User: The target is a flavin reductase family protein from Victivallis, and the binder is a 64-residue minibinder.

Target: MLGKRAKRPIGLDEFDAGIFSIWNRRRMLLTSGEFVTGMFNAMPVSSGFFGELWGVPAAVVFVRPQRRTFEFLEEYSTFTLCGFSDRKYQEVVEQLGSVSGRDVPDKIARAGLTPVAAKKVDAPIYREAELAVECTRLCRGKLDGRNFFLKSLVEEHYPDRDYHSFYIGRIEAVTGIGKYVKE

Starting binder: MSDLEELKEKIKNKKVLKVLKERLRKFKEETGFDRGVVKQSDEYYYYASLDENGNVVIEVEKKQ

Here is the predicted structure of the unmutated complex.
């Protein structure tokens, strides 16, 4: 029997991300860089979109300019989004999200994560992930306080004017356990 | 440049090579396997391993 927890490729027409819980509960880890070279960086994310643009399946991620992952997204052409069980995600956040310093080596290993080669992109995915979404960077933009129709959002979320950049990626592959497969 | 040639060029970098060698040694200690997948595509697996002199070797296998 194919186990309920076994990971398999998921076709985009059967992919069920639970989009209003997977982002809001901070269950996603964003990684950019290259697995083969060891040059990659990861951060937890609590915002994002899955959808379609330009006739292709797409993911949109948001990163503030002071995050190390922003530098990787600017340099490397691919990124991945990995989802975890609630318990595993809390462990990841404790090591990656609560440690602010760029100088804490081996944060990924400390989070109990094992990077492995992704199926279609150069950025790694993780053995411990129950969902992996592999993306090629297509387009970027930056939020601008002047473009906010609801100005209170700027004061609430960007008091330091550190507006998120966003990256639109084509989804190349999805791999996951059965809970991410539409019934 | 082919994906294999591109990969080989990337690992000529001394820092990359050092990191890759360490990953391969750790992988063997943890799993007992001599080679690991470092890249893949729809048609191919790309494996890295260490030869008897400690040099990185890349092998390509077509997926079946």
């Amino acid at each position: 029997m194919l186990g309920k927890r076994a990971k398999r490729p998921i076709g985009l027409d059967e992919f069920d991300a639970g989009i209003f819980s997977i982002w809001n509960r901070r269950r996603m880890l964003l990684t950019s860089g290259e697995f083969v070279t060891g040059m990659f960086n990861a951060m937890p994310v609590s915002s994002g979109f899955f959808g379609e643009l330009w006739g292709v399946p797409a993911a949109v991620v948001f990163v503030r300019p002071q995050r190390r992952t922003f530098e990787f997204l600017e340099e490397y052409s691919t990124f991945t989004l990995c989802g975890f069980s609630d318990r595993k995600y809390q462990e990841v956040v404790e090591q990656l999200g609560s440690v602010s310093g760029r100088d804490v080596p081996d944060k990924i290993a400390r989070a109990g994560l094992t990077p492995v080669a992704a199926k279609k992109v150069d950025a790694p995915i993780y053995r411990e992930a129950e969902l992996a979404v592999e993306c090629t960077r297509l387009c970027r933009g930056k939020l601008d306080g002047r473009n906010f129709f609801l100005k209170s959002l700027v004061e609430e979320h960007y008091p330091d004017r550190d507006y998120h950049s966003f990256y639109i990626g084509r989804i190349e592959a999805v791999t996951g356990i059965g809970k991410y497969v539409k019934e | 440049m082919s994906d294999l040639e591109e990969l080989k060029e990337k690992i000529k970098n001394k820092k990359v090579l050092k990191v890759l060698k360490e990953r391969l040694r750790k992988f063997k200690e943890e799993t007992g396997f001599d080679r690991g997948v470092v890249k893949q595509s729809d048609e191919y697996y790309y494996y890295a391993s260490l030869d008897e002199n400690g040099n990185v070797v890349i092998e390509v296998e077509k997926k079946q």

Which site are we considering?

Advisor: It spans target Glu34 to Gly38, which includes a short helix, nearby Phe40, and loop residues between Thr114 and Glu128. Every structure here, and every gain, loss or tie, is computed rather than measured.

User: The starting binder has no reliable pose, so its contacts are unknown. What verdict would you give K10H+K39R+D42N, in its first helix, first strand and a loop?

Advisor: Unfavourable; predicted binding goes down. This design also lacks a reliable pose, so contacts cannot explain the loss.

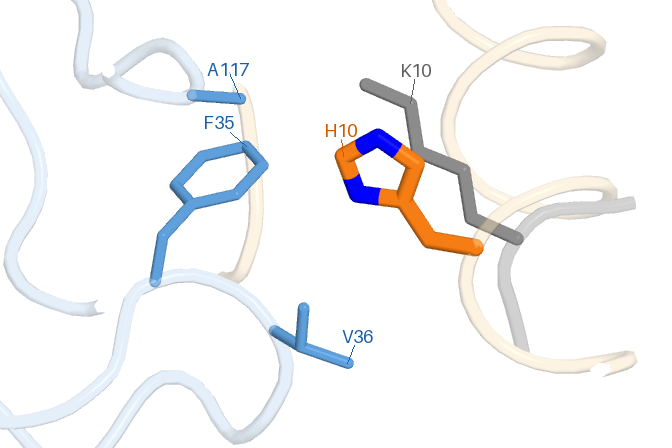
K10H near target Phe35, Val36 and Ala117, with the old binder overlaid on the new pose, the old side chain gray, the new orange and target residues blue. The close-ups each come from a single predicted structure, whose polar contacts are dashed; the discussion ignores those that don't recur across predictions.

User: Does K10R+R23L, at positions in the first and second helices with no known contacts, bring stronger binding than the start?

Advisor: No, modelled binding weakens. The binder's placement stays uncertain, and neither mutation can be singled out.

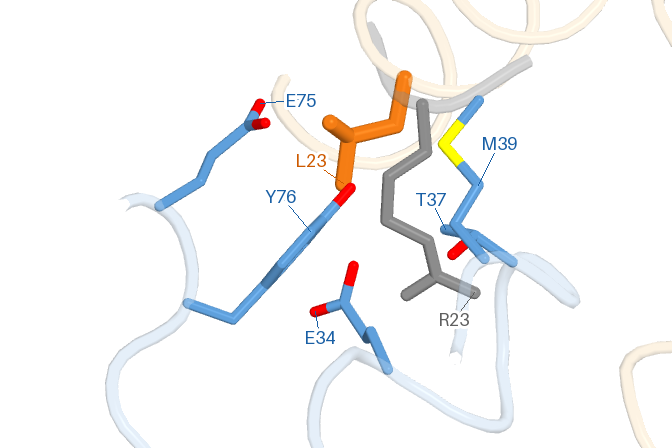
R23L near target Glu34, Thr37 and Tyr76, with the old binder overlaid on the new pose.

User: Binder Leu7, in the first helix, has no known partner either. Can L7I out-bind the running best?

Advisor: No, it ties in the prediction. Ile7 rests against target Val36, but this similar hydrophobic side chain brings no clear advantage, so Leu7 stays.

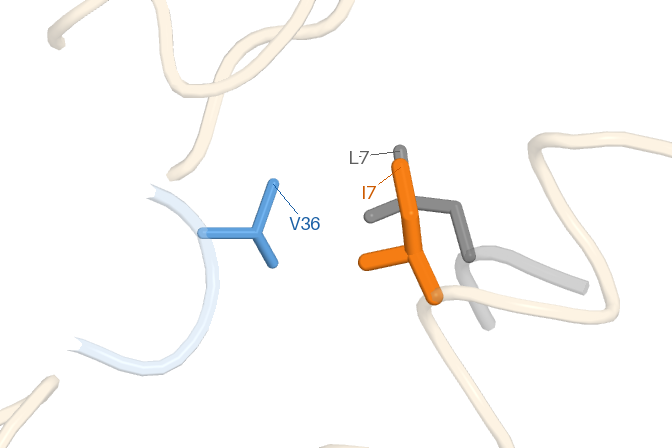
L7I beside target Val36.

User: How would you judge V16S+Q40W, in the second helix and first strand, again without established contacts?

Advisor: Unfavourably; computed binding drops. No dependable pose emerges to show why, and the start remains the running best.

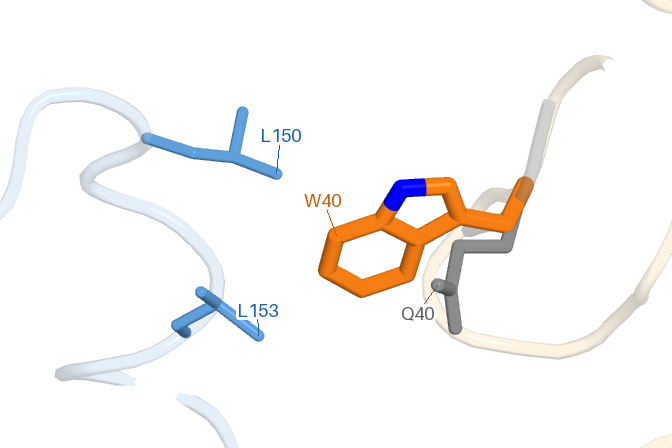
Q40W near target Leu150 and Leu153, with the old binder overlaid on the new pose.

User: Does L20E+Q40L, in that same unplaced helix and strand, strengthen binding?

Advisor: No, it is predicted to weaken it. Burying a glutamate where a leucine sat could be costly, but without a trustworthy pose that is a guess.

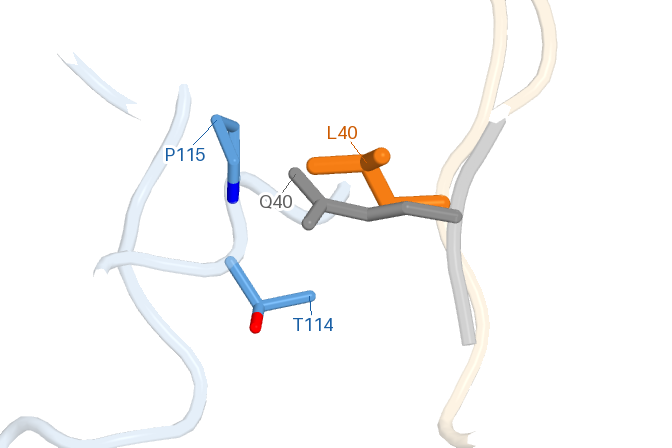
Q40L near target Thr114 and Pro115, with the old binder overlaid on the new pose.

User: Can S41R, replacing a first-strand serine with no known partner, out-bind the start?

Advisor: Yes, the prediction says it can, making it the running best. Binder Arg41 forms a salt bridge with target Asp122, lies against Lys120 and hydrogen-bonds to that residue's backbone. Its reach and positive charge probably help anchor the strand to this loop.

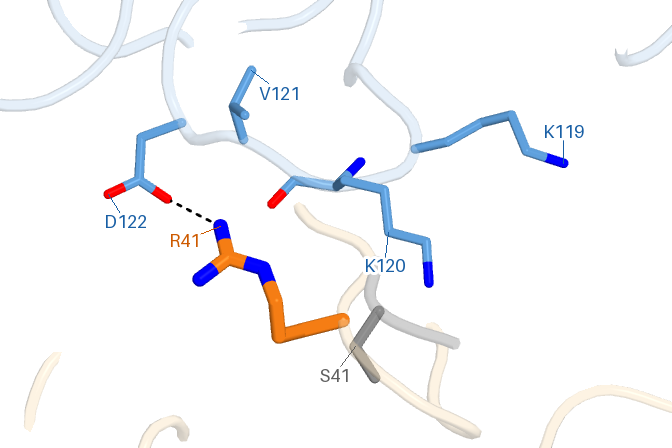
S41R with target Lys119, Lys120, Val121 and Asp122.

User: Binder Val19, in the second helix, only grazes target Gly38. What is your verdict on V19W?

Advisor: Very favourable; predicted binding rises sharply, and Trp19 is carried forward with Arg41. It contacts target Phe35, Thr37, Gly38 and Phe40 and hydrogen-bonds to the Phe35 backbone. The broad indole ring likely fills space beside the glycine that valine cannot, while supplying a hydrogen-bond donor.

Other contacts shift too. Binder Arg23 trades hydrogen bonds to the target's Phe35 and Val36 backbone for one to the Pro115 backbone. Binder Glu30 pairs with target Arg127, binder Val38 meets target Phe35, and binder Gln40 loses its packing against target Ala118.

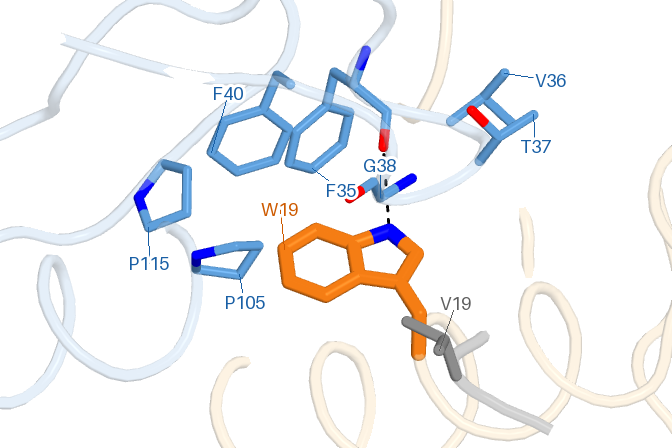
V19W with target Phe35, Thr37, Gly38, Phe40 and Pro115.

User: Binder Leu7 now sits against target Val36. Does L7M bring stronger binding than the running best?

Advisor: No; expected binding is about level. Met7 keeps that contact, and binder Lys39 gains a salt bridge with target Asp122 without evident benefit. Methionine seems an adequate hydrophobic substitute, but Leu7 stays.

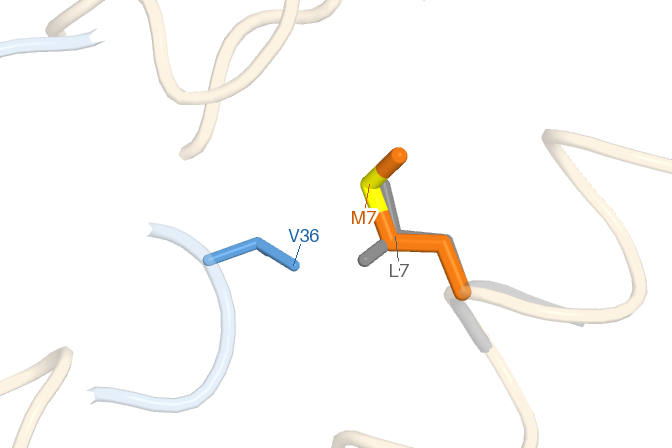
L7M beside target Val36.

User: Can L7K, at the same contact with target Val36, out-bind the running best?

Advisor: No, it falls far short in the prediction, and the pose becomes uncertain. Since isoleucine and methionine are tolerated, the likely problem is a charge in a nonpolar setting.

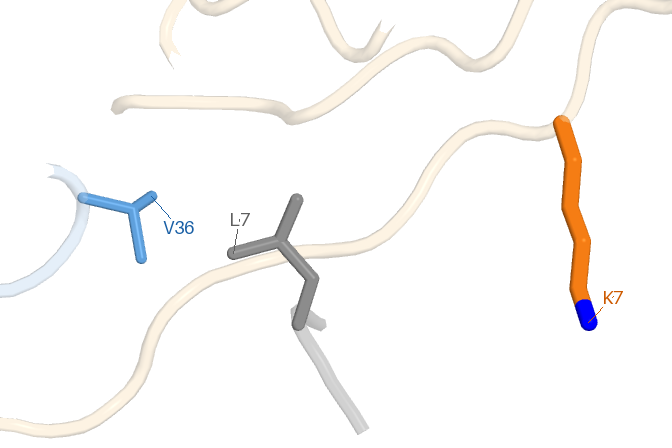
L7K beside target Val36, with the variant overlaid on the earlier pose.

User: What verdict does L7Y+W19F+Q40R get? Binder Leu7 touches target Val36, Trp19 covers the target's Phe35 patch, and Gln40 contacts target Lys119 and hydrogen-bonds to the Ala118 backbone.

Advisor: Very unfavourable; computed binding falls steeply, leaving no reliable pose. Phenylalanine lacks tryptophan's ring donor, tyrosine may crowd target Val36, and arginine may repel target Lys119. Their separate effects are unknown.

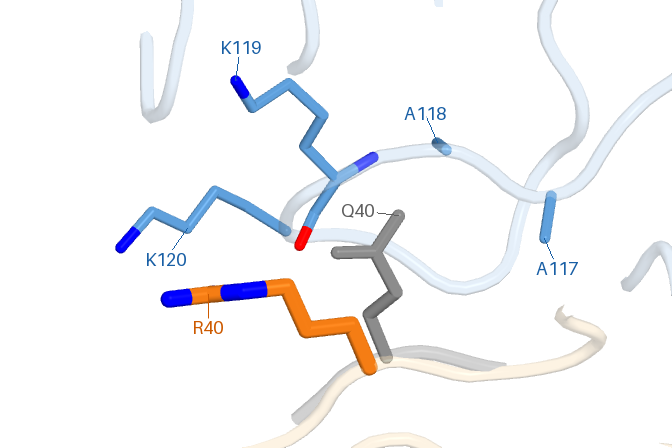
Q40R near target Ala117, Ala118, Lys119 and Lys120, with the variant overlaid on the earlier pose.

User: On the binder's strand, Val38 touches target Phe35 and Val36, Lys39 skims target Ala117 and Asp122, and Arg41 pairs with that aspartate. Does V38M+K39A+R41K strengthen binding?

Advisor: No, predicted binding weakens greatly, and the binder cannot be placed with confidence. Methionine may fit poorly where compact valine sits, and lysine keeps arginine's charge without its hydrogen-bonding geometry. No single mutation can be blamed.

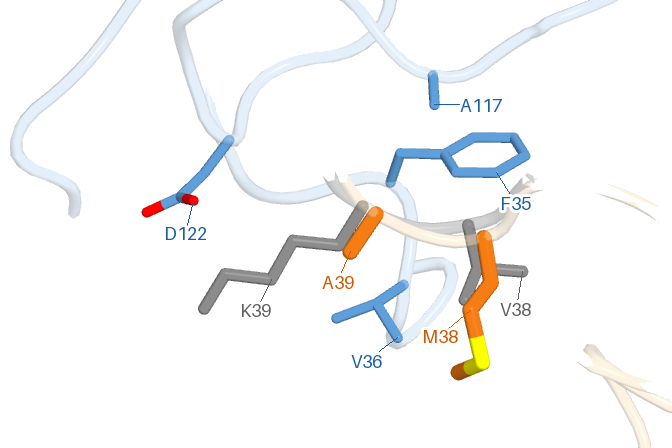
V38M+K39A with target Phe35, Val36, Ala117 and Asp122.

User: Can R23M+F27E+G36M out-bind the running best? Binder Arg23 contacts target Phe35 and hydrogen-bonds to the Pro115 backbone, while binder Phe27 in the second helix and Gly36 in the strand have no steady target partners.

Advisor: Yes, it is predicted to, and all three mutations are kept. Binder Glu27 forms a salt bridge with target Arg127, Met23 just brushes target Pro115, and Met36 has no consistent target contact in this design. The charge pair is a plausible cause, though it is not isolated.

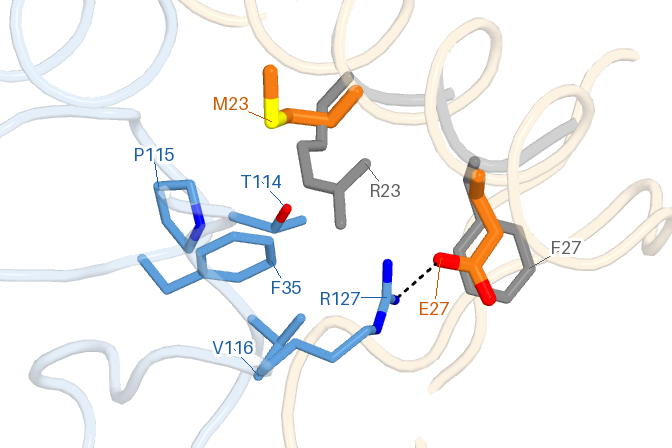
R23M+F27E with target Phe35, Pro115 and Arg127.

User: Binder Thr31, in the second helix, lightly touches target Arg127. How would you judge T31E?

Advisor: Neutral; modelled binding is flat, so Thr31 stays. Glu31 lies against that arginine and forms a salt bridge. With binder Glu27 and Glu30 already paired there, another acid may be redundant.

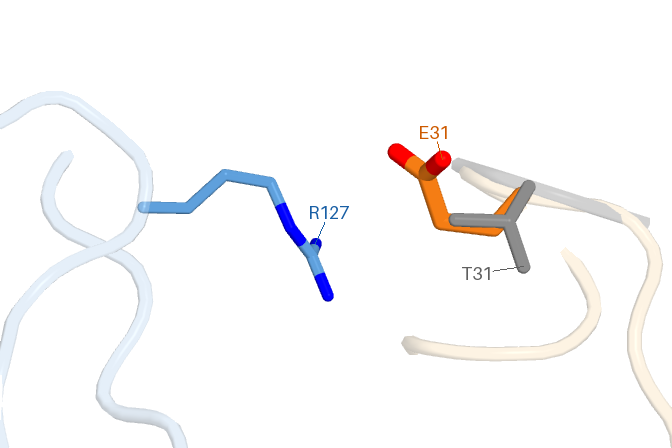
T31E beside target Arg127.

User: On the same helix, binder Lys26 grazes target Ala109, and Glu30 pairs with target Arg127. Does K26I+E30Q bring stronger binding?

Advisor: Yes, stronger binding is predicted, and both mutations carry forward. Binder Gln30 hydrogen-bonds to target Thr114 and Arg127 and rests against the threonine, which binder Ile26 only brushes. A neutral amide linking both residues may suit this spot better than another acid, although K26I could also contribute.

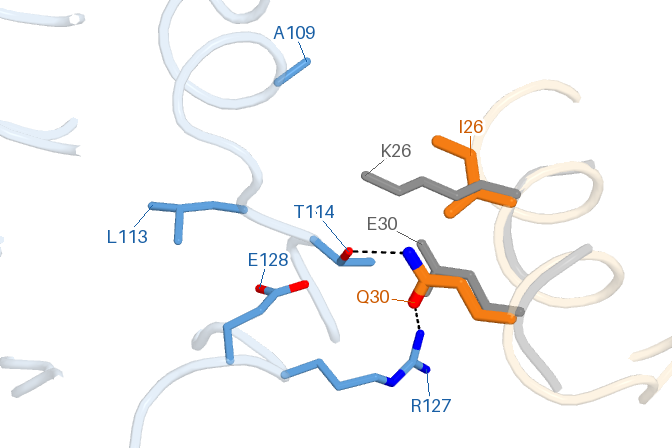
K26I+E30Q with target Ala109, Thr114 and Arg127.

User: Binder Leu7 and Leu20 both touch target Val36, and Glu27 pairs with target Arg127. Can L7F+L20Y+E27K out-bind the running best?

Advisor: No, its computed binding falls far short, with no dependable pose. Lysine probably turns attraction to target Arg127 into repulsion, and the aromatic rings may crowd Val36, but these effects cannot be separated.

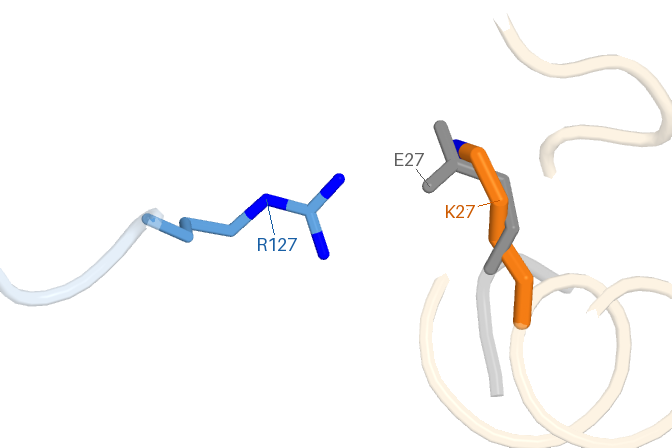
E27K beside target Arg127, with the variant overlaid on the earlier pose.

User: Which design is best overall?

Advisor: The one carrying V19W+R23M+K26I+F27E+E30Q+G36M+S41R. It is predicted to bind far better than the start, with a confidently modelled interface.

Its sequence: MSDLEELKEKIKNKKVLKWLKEMLRIEKEQTGFDRMVVKQRDEYYYYASLDENGNVVIEVEKKQ

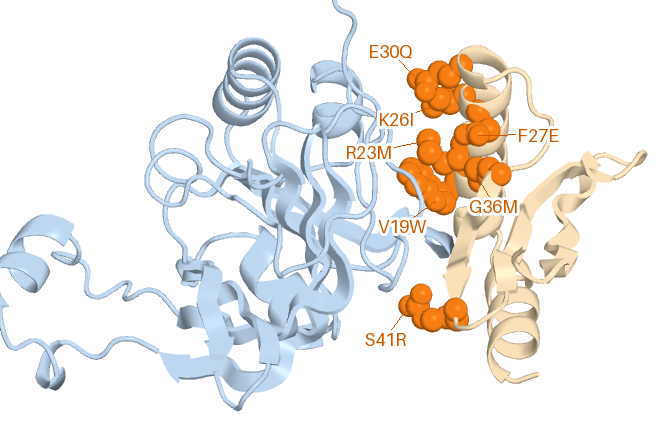
The whole final complex, with the target pale blue, the binder pale orange and side chains that differ from the start as orange spheres.

User: What does this target want from a binder?

Advisor: The predictions favour hydrophobic cover around target Phe35 and Val36. Binder Trp19 gives the largest gain from a single mutation, combining a broad ring with a backbone hydrogen bond. In the final model, binder Met23, Met36 and Val38 also meet target Phe35, while binder Leu7, Leu20 and Val38 surround target Val36. At the edge, binder Val16 and Lys10 touch target Thr37, and the lysine pairs with target Glu34.

Along the target's loop, they favour matched polar groups: arginine at binder position 41 for target Asp122 and the Lys120 backbone, glutamate at 27 for target Arg127, and glutamine at 30 for target Thr114 and Arg127. Support for the last two comes from combined mutations.

They argue against lysine at binder position 7 and show no benefit from an extra acid at 31. Less certainly, because these mutations come in groups, they disfavour aromatics at 7 and 20, a positive charge at 27, and replacing Trp19, Val38, Gln40 or Arg41.